Q: The target is an ASCH domain-containing protein from unclassified Elusimicrobiota.

Target sequence: MLECVFGWYGDNDLGERLIGLILSGGKTATACPIYDPPEAAVGERMAILDKAGRQRAVIRITRQEIRKWRDFDADLAGRIGMSLEELGHALPAANSRELSPDEELRVTYFQLVP

Starting minibinder: MLTELERRFLERKRRVKEEMIAEGVGERVIAVFDRKAERILEAYREGNRRAAENLERWFYGQI

This is the structural model for those sequences.
Amino acid sequence: MLECVFGWYGDNDLGERLIGLILSGGKTATACPIYDPPEAAVGERMAILDKAGRQRAVIRITRQEIRKWRDFDADLAGRIGMSLEELGHALPAANSRELSPDEELRVTYFQLVP
Amino acid sequence: MLTELERRFLERKRRVKEEMIAEGVGERVIAVFDRKAERILEAYREGNRRAAENLERWFYGQI
Repeated sequence: MLECVFGWYGDNDLGERLIGLILSGGKTATACPIYDPPEAAVGERMAILDKAGRQRAVIRITRQEIRKWRDFDADLAGRIGMSLEELGHALPAANSRELSPDEELRVTYFQLVP
Repeated sequence: MLTELERRFLERKRRVKEEMIAEGVGERVIAVFDRKAERILEAYREGNRRAAENLERWFYGQI
């Protein structure tokens, strides 16, 4: 089973908040640059790890799409677990760079596995 | 033979890994980081221009 880690060193506990949103049903999507390692295929599971390497959840991939940065909207940001304004700061910070409006990102949708 | 961009990327990867170890980040998490770094370098070597643009600036977390 492939593994996914939310957050990064120095993220001010953002990773823990995102895991909490996954567990509560408030987060059902994630986004990353298309060159990042691919997530599991649609229908497959991933283990969600915290920064200590402990498994906190299992998710199943339900859909994947490519979307340009400029086309991110409030609905998708909400599925990711934040407002569009928050995402506009968080995703560049998570990637240590600005994102151009034309950059294509892989959006992965998922559901918590009970 | 490494390009200058590859050399700086590998140096940054090493420093970040050392910082993660010093902060007590788990080995499974470090392995996820290593796989992501390897994938970016691989994409660069295959000619992916976006990976080339991101090599020097690459550091990330999942959100």

All structures and binding effects here are computed, not measured.

Does the binder swap V32→N bring about stronger binding?

A: No, predicted binding weakens. V32 rests against the target's V5, and the asparagine variant cannot be placed reliably. A polar amide probably suits that hydrophobic spot poorly. The starting design remains the baseline.

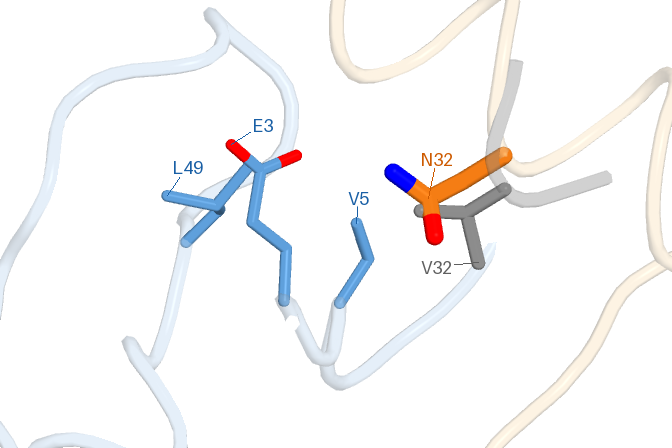
V32→N, with the old side chain in gray, the new one in orange, and target E3, V5 and L49 in blue. Each close-up shows one of several predicted models, with close polar atoms joined by dashes; the text goes by what most predictions agree on, which may be fewer bonds.

Q: In which direction do R39→I, R50→I and R57→Y push binding?

A: Downward, in the prediction, so the baseline stays. These arginines only graze the target, around its Y35 loop, D102 and R97. Without them the binding geometry is uncertain, and no single swap can be blamed.

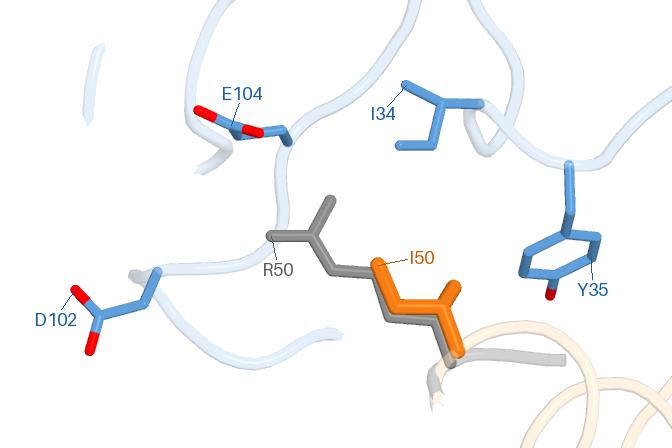
R50→I overlaid on the earlier pose, near target I34, Y35, D102 and E104.

Q: Quick check on R28→H with K36→Y: gain, loss, or wash?

A: A large predicted loss, and neither is kept. From the binder's second helix, R28 forms a salt bridge with target E3 and leans on L49, while K36 pairs with target D36. The variant has no dependable pose, plausibly because those acids lose their positive partners.

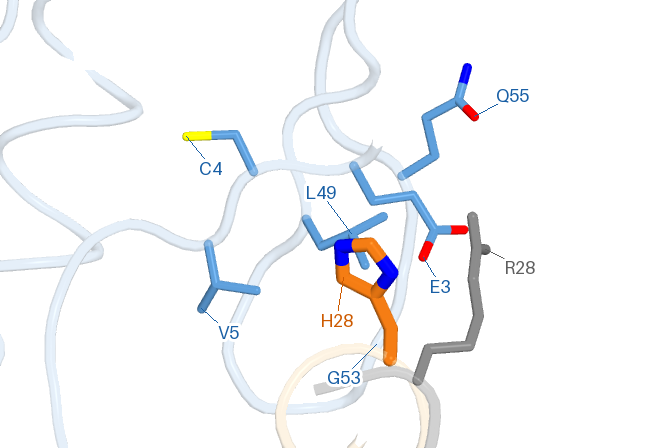
R28→H overlaid on the earlier pose, near target E3, L49 and G53.

Q: Would you expect V29→A with E53→Q to help the binder engage?

A: Yes, it should help, and both enter the baseline. Alanine keeps valine's contacts with target V5 and K51, while position 53 has no stable partner either way. Binder V25 now meets target K51, Q62 meets target C32, and E23 hydrogen-bonds to the target's G10 backbone. The smaller residue may let the binder settle closer, though the two swaps' effects cannot be separated.

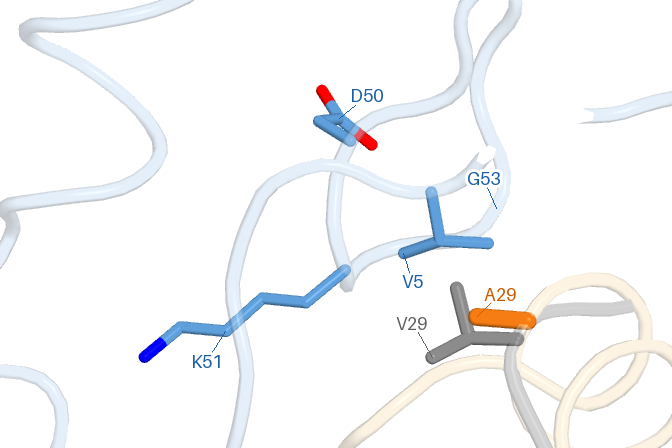
V29→A beside target V5, D50, K51 and G53.

Q: How do F33→L and Y60→P change affinity?

A: They are predicted to raise it, and both carry forward. Leucine reaches target V5, where phenylalanine has no lasting contact. In the binder's tail, proline gives up tyrosine's packing against target W8 and Y9, only brushing W8, and some contacts elsewhere disappear. The new packing or a stiffer tail might outweigh those losses.

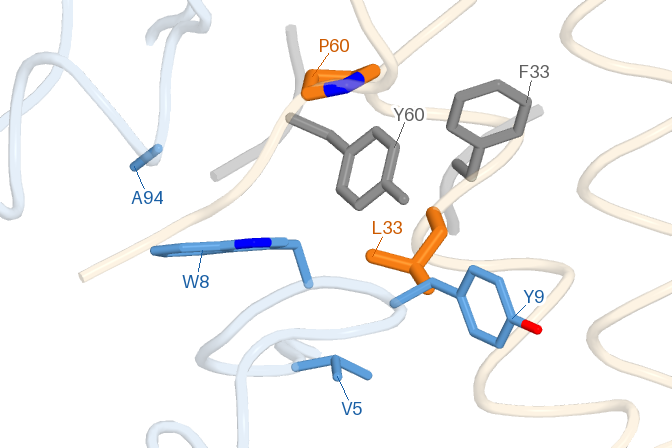
Y60→P and F33→L with target V5, W8, Y9 and A94.

Q: Can a variant with V32→D, A51→L and Q62→N out-bind the baseline?

A: No, it is predicted to fall far short and is dropped. In the baseline, V32 lies against target E3 and V5, A51 has no steady partner, and Q62 touches target C4 and F6 and hydrogen-bonds to T30. No trustworthy pose emerges for the variant. An aspartate beside E3 is one suspect, and asparagine's shorter reach is another.

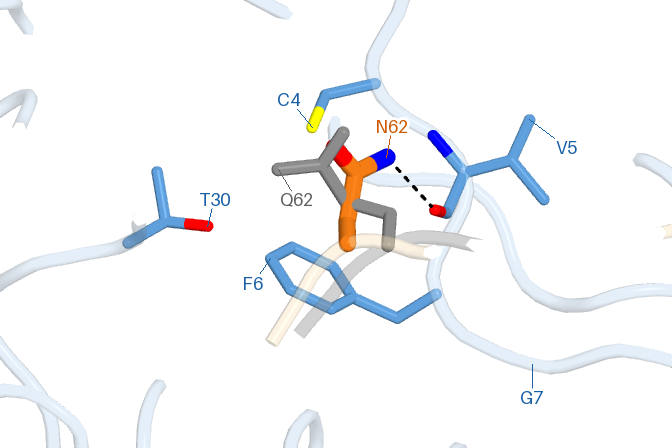
Q62→N among target C4, F6, G7 and T30.

Q: Do R50→L and G61→S strengthen binding?

A: No, modelled binding weakens sharply, so the baseline holds. Position 50 only skims the target before and after. Serine replaces glycine's backbone hydrogen bond to target A94 with a bond to G7 and packing against W8 and A94. Binder V16 and L33 also lose target Y9 and V5, respectively. The tail may need glycine's backbone freedom.

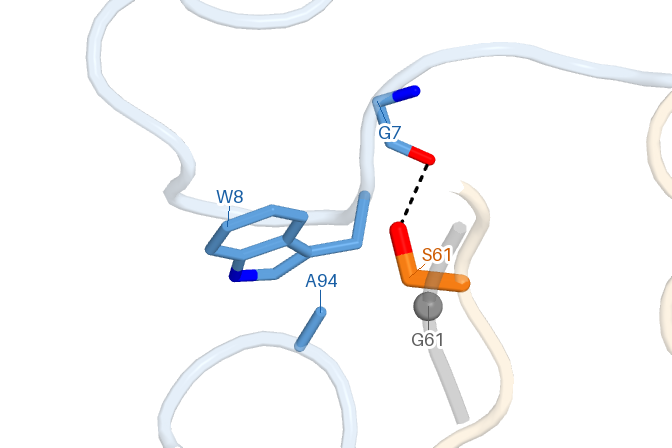
G61→S with target G7, W8 and A94.

Q: Which way do K36→R, R39→K and R50→H push binding?

A: Downward, by computation, and none is retained. R36 makes a salt bridge to target D36, which lysine only grazes here, and H50 gains target R97 and E103. However, K39 merely rests on target P37, losing arginine's hydrogen bond there and its salt bridge to E39. Binder V16, V25 and L33 lose packing too, so the costs apparently exceed the gains.

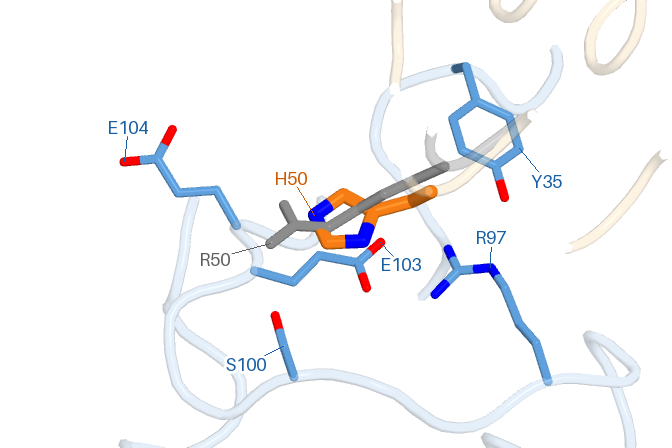
R50→H near target Y35, R97, E103 and E104.

Q: K36→R with N48→Q: gain, loss, or wash?

A: A large computed loss, leaving the baseline unchanged. R36 again pairs with target D36, and Q48 brushes target P37, where asparagine has no steady contact. These contacts do not explain the drop.

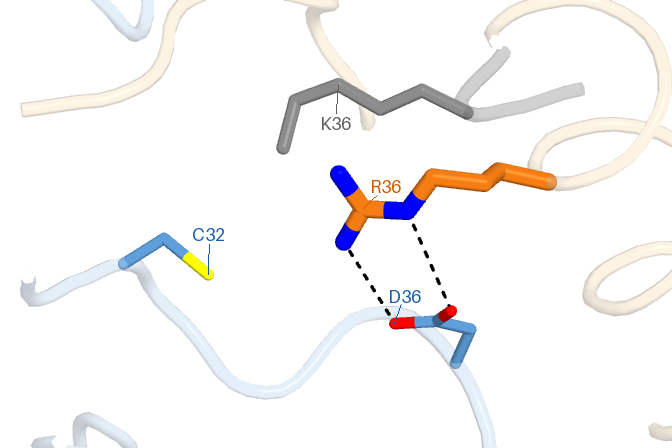
K36→R beside target C32 and D36.

Q: Would you expect R28→H, R57→S and Q62→M to help?

A: No, they should greatly hinder engagement, and are set aside. H28 trades the salt bridge with target E3 for a hydrogen bond and loses L49 and G53. S57 shifts from target R97 to N95 and S96, while M62 keeps its packing but cannot hydrogen-bond to target T30 as glutamine does. Both R28→H variants fare badly, which suggests the arginine matters, though it never changes alone.

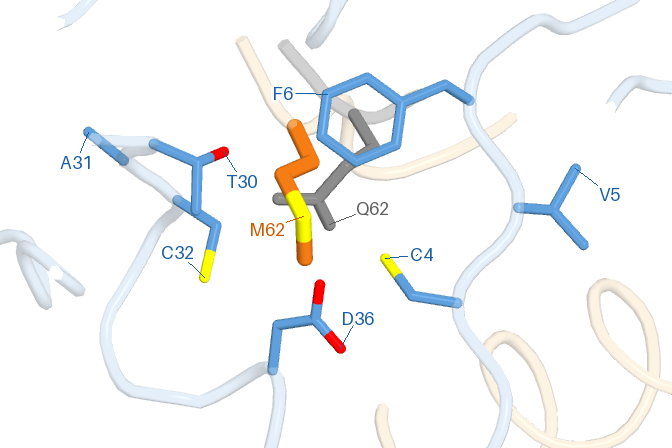
Q62→M among target C4, F6, T30 and C32.

Q: How do R50→A and A51→L change affinity?

A: Predicted affinity stays about the same, and the baseline is kept. Alanine loses a glancing contact with target E104. L51 newly reaches target Y35 and binder I40 meets target P37, with no evident net benefit.

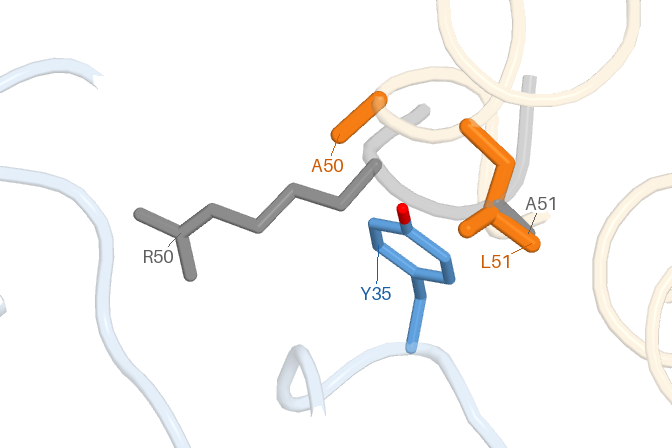
R50→A and A51→L near target Y35, with the old binder overlaid on the new pose.

Q: Can the variant with L33→P, R50→L and Q62→E out-bind the baseline?

A: Yes, it is predicted to, and it becomes the baseline. L50 settles against target Y35, joined by binder Q53 and R57, while I40 leaves that ring. P33 loses target V5. E62 keeps target F6 and bonds backbone to backbone with G7, but loses C4 and T30 and sits near the like-charged D36. Wrapping Y35 may pay for this, although R50→L also appears in a much poorer variant.

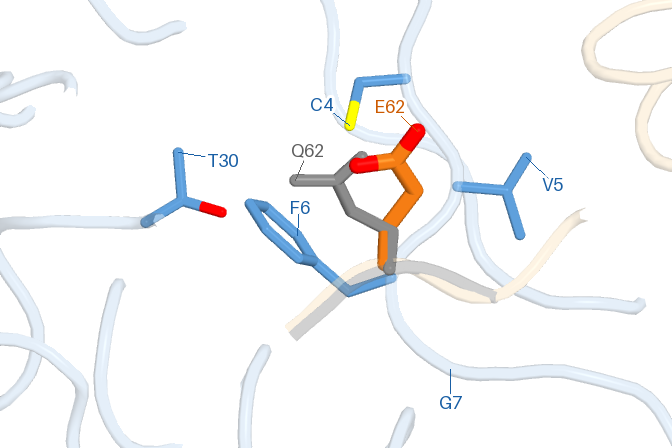
Q62→E with target C4, F6, G7 and T30.

Q: Do K36→Y and R39→A bring about stronger binding?

A: No, predicted binding weakens greatly, and both are discarded. In this baseline, K36 forms a salt bridge with target D36, and R39 with target E39. The variant cannot be positioned with confidence, consistent with that acidic loop needing positive partners.

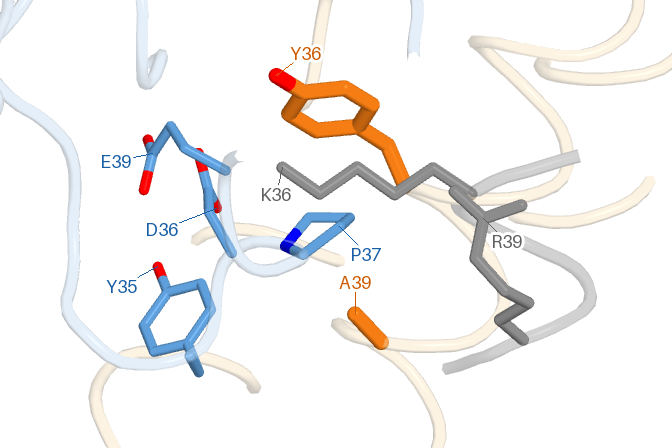
K36→Y and R39→A beside target Y35, D36, P37 and E39.

Q: In which direction do E19→K and Q53→N push binding?

A: Downward in the model, so the baseline stands. E19, on the binder's first helix, lies against target Y9, which lysine scarcely reaches. The shorter N53 loses glutamine's contact with target Y35. Loosening either tyrosine contact could account for it.

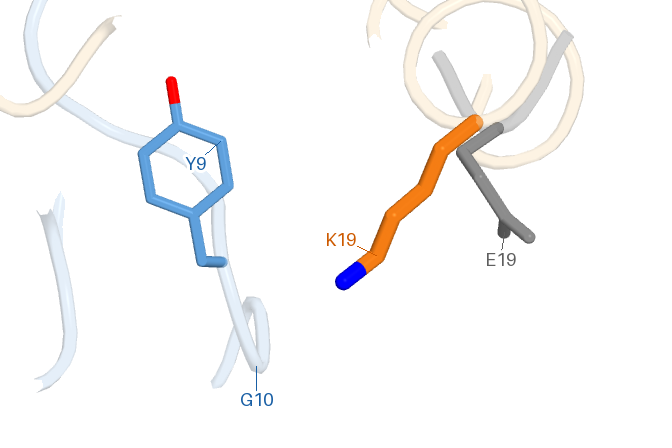
E19→K near target Y9 and G10.

Q: Quick check on I40→A: gain, loss, or wash?

A: A predicted gain, and it joins the baseline. Neither residue has a lasting contact with the target at this step, so the contacts offer no explanation.

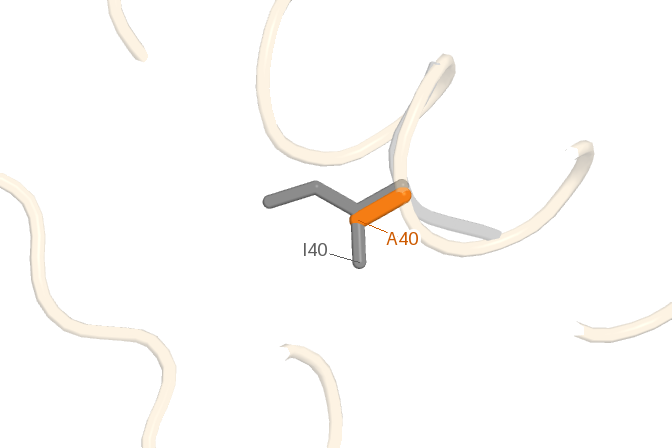
I40→A, with no target residue close enough to draw.

Q: Would you expect V16→Q with V32→I to help?

A: No, they should hinder engagement severely, and neither stays. Q16 loses valine's packing against target Y9, while the bulkier I32 adds target C4 to E3 and V5. Binder R35 switches its salt bridge from target E3 to E39, K36 loses its own to E39, and G61 loses its bond to target A94. Either the lost Y9 contact or crowding at position 32 may be responsible.

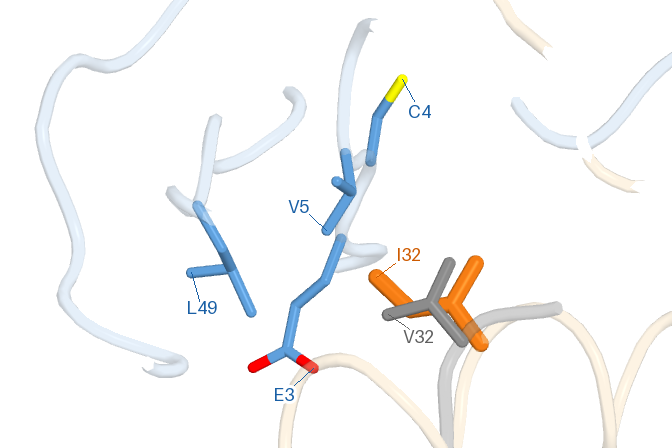
V32→I among target E3, C4, V5 and L49.

Q: Which design comes out best overall?

A: The one carrying V29→A, F33→P, I40→A, R50→L, E53→Q, Y60→P and Q62→E. It is predicted to bind far better than the start, with a confidently modelled interface.

Final sequence: MLTELERRFLERKRRVKEEMIAEGVGERAIAVPDRKAERALEAYREGNRLAAQNLERWFPGEI

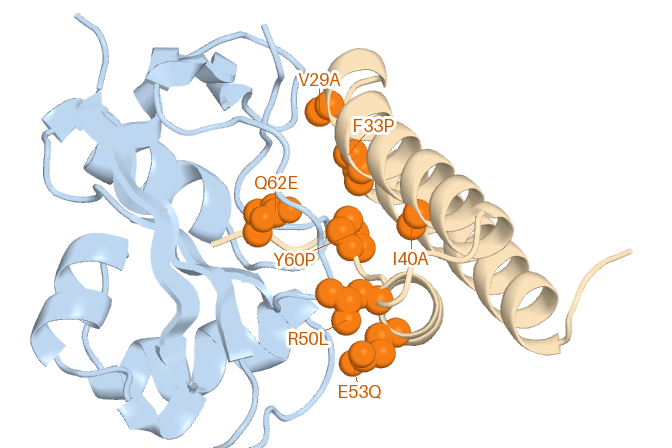
The final complex, with the target pale blue, the binder pale orange, and side chains that differ from the start as orange spheres.

Q: What does this target want from a binder?

A: The predictions favor positive side chains along the second helix: R28 and R35 facing target E3, and K36 and R39 facing the target's D36 and E39 loop. Alongside them, they favor small nonpolar residues, with A29 against target K51 and V32 against target V5.

They also favor covering the target's tyrosines: Y9 with binder V16, E19, M20 and E23, and Y35 with binder L50, Q53, N54 and R57. In the tail, hydrophobic F59 meets target W8 and Y9, and I63 meets target L18, M82 and L91. Between them, P60 leads into backbone hydrogen bonds from G61 and E62 to target A94 and G7.

The clearest thing to avoid is a polar residue at binder position 32. Variants that replace R28, R39, V16, G61 or K36, even K36 with arginine, also fare worse, though those swaps always come with others, so each one's share is uncertain.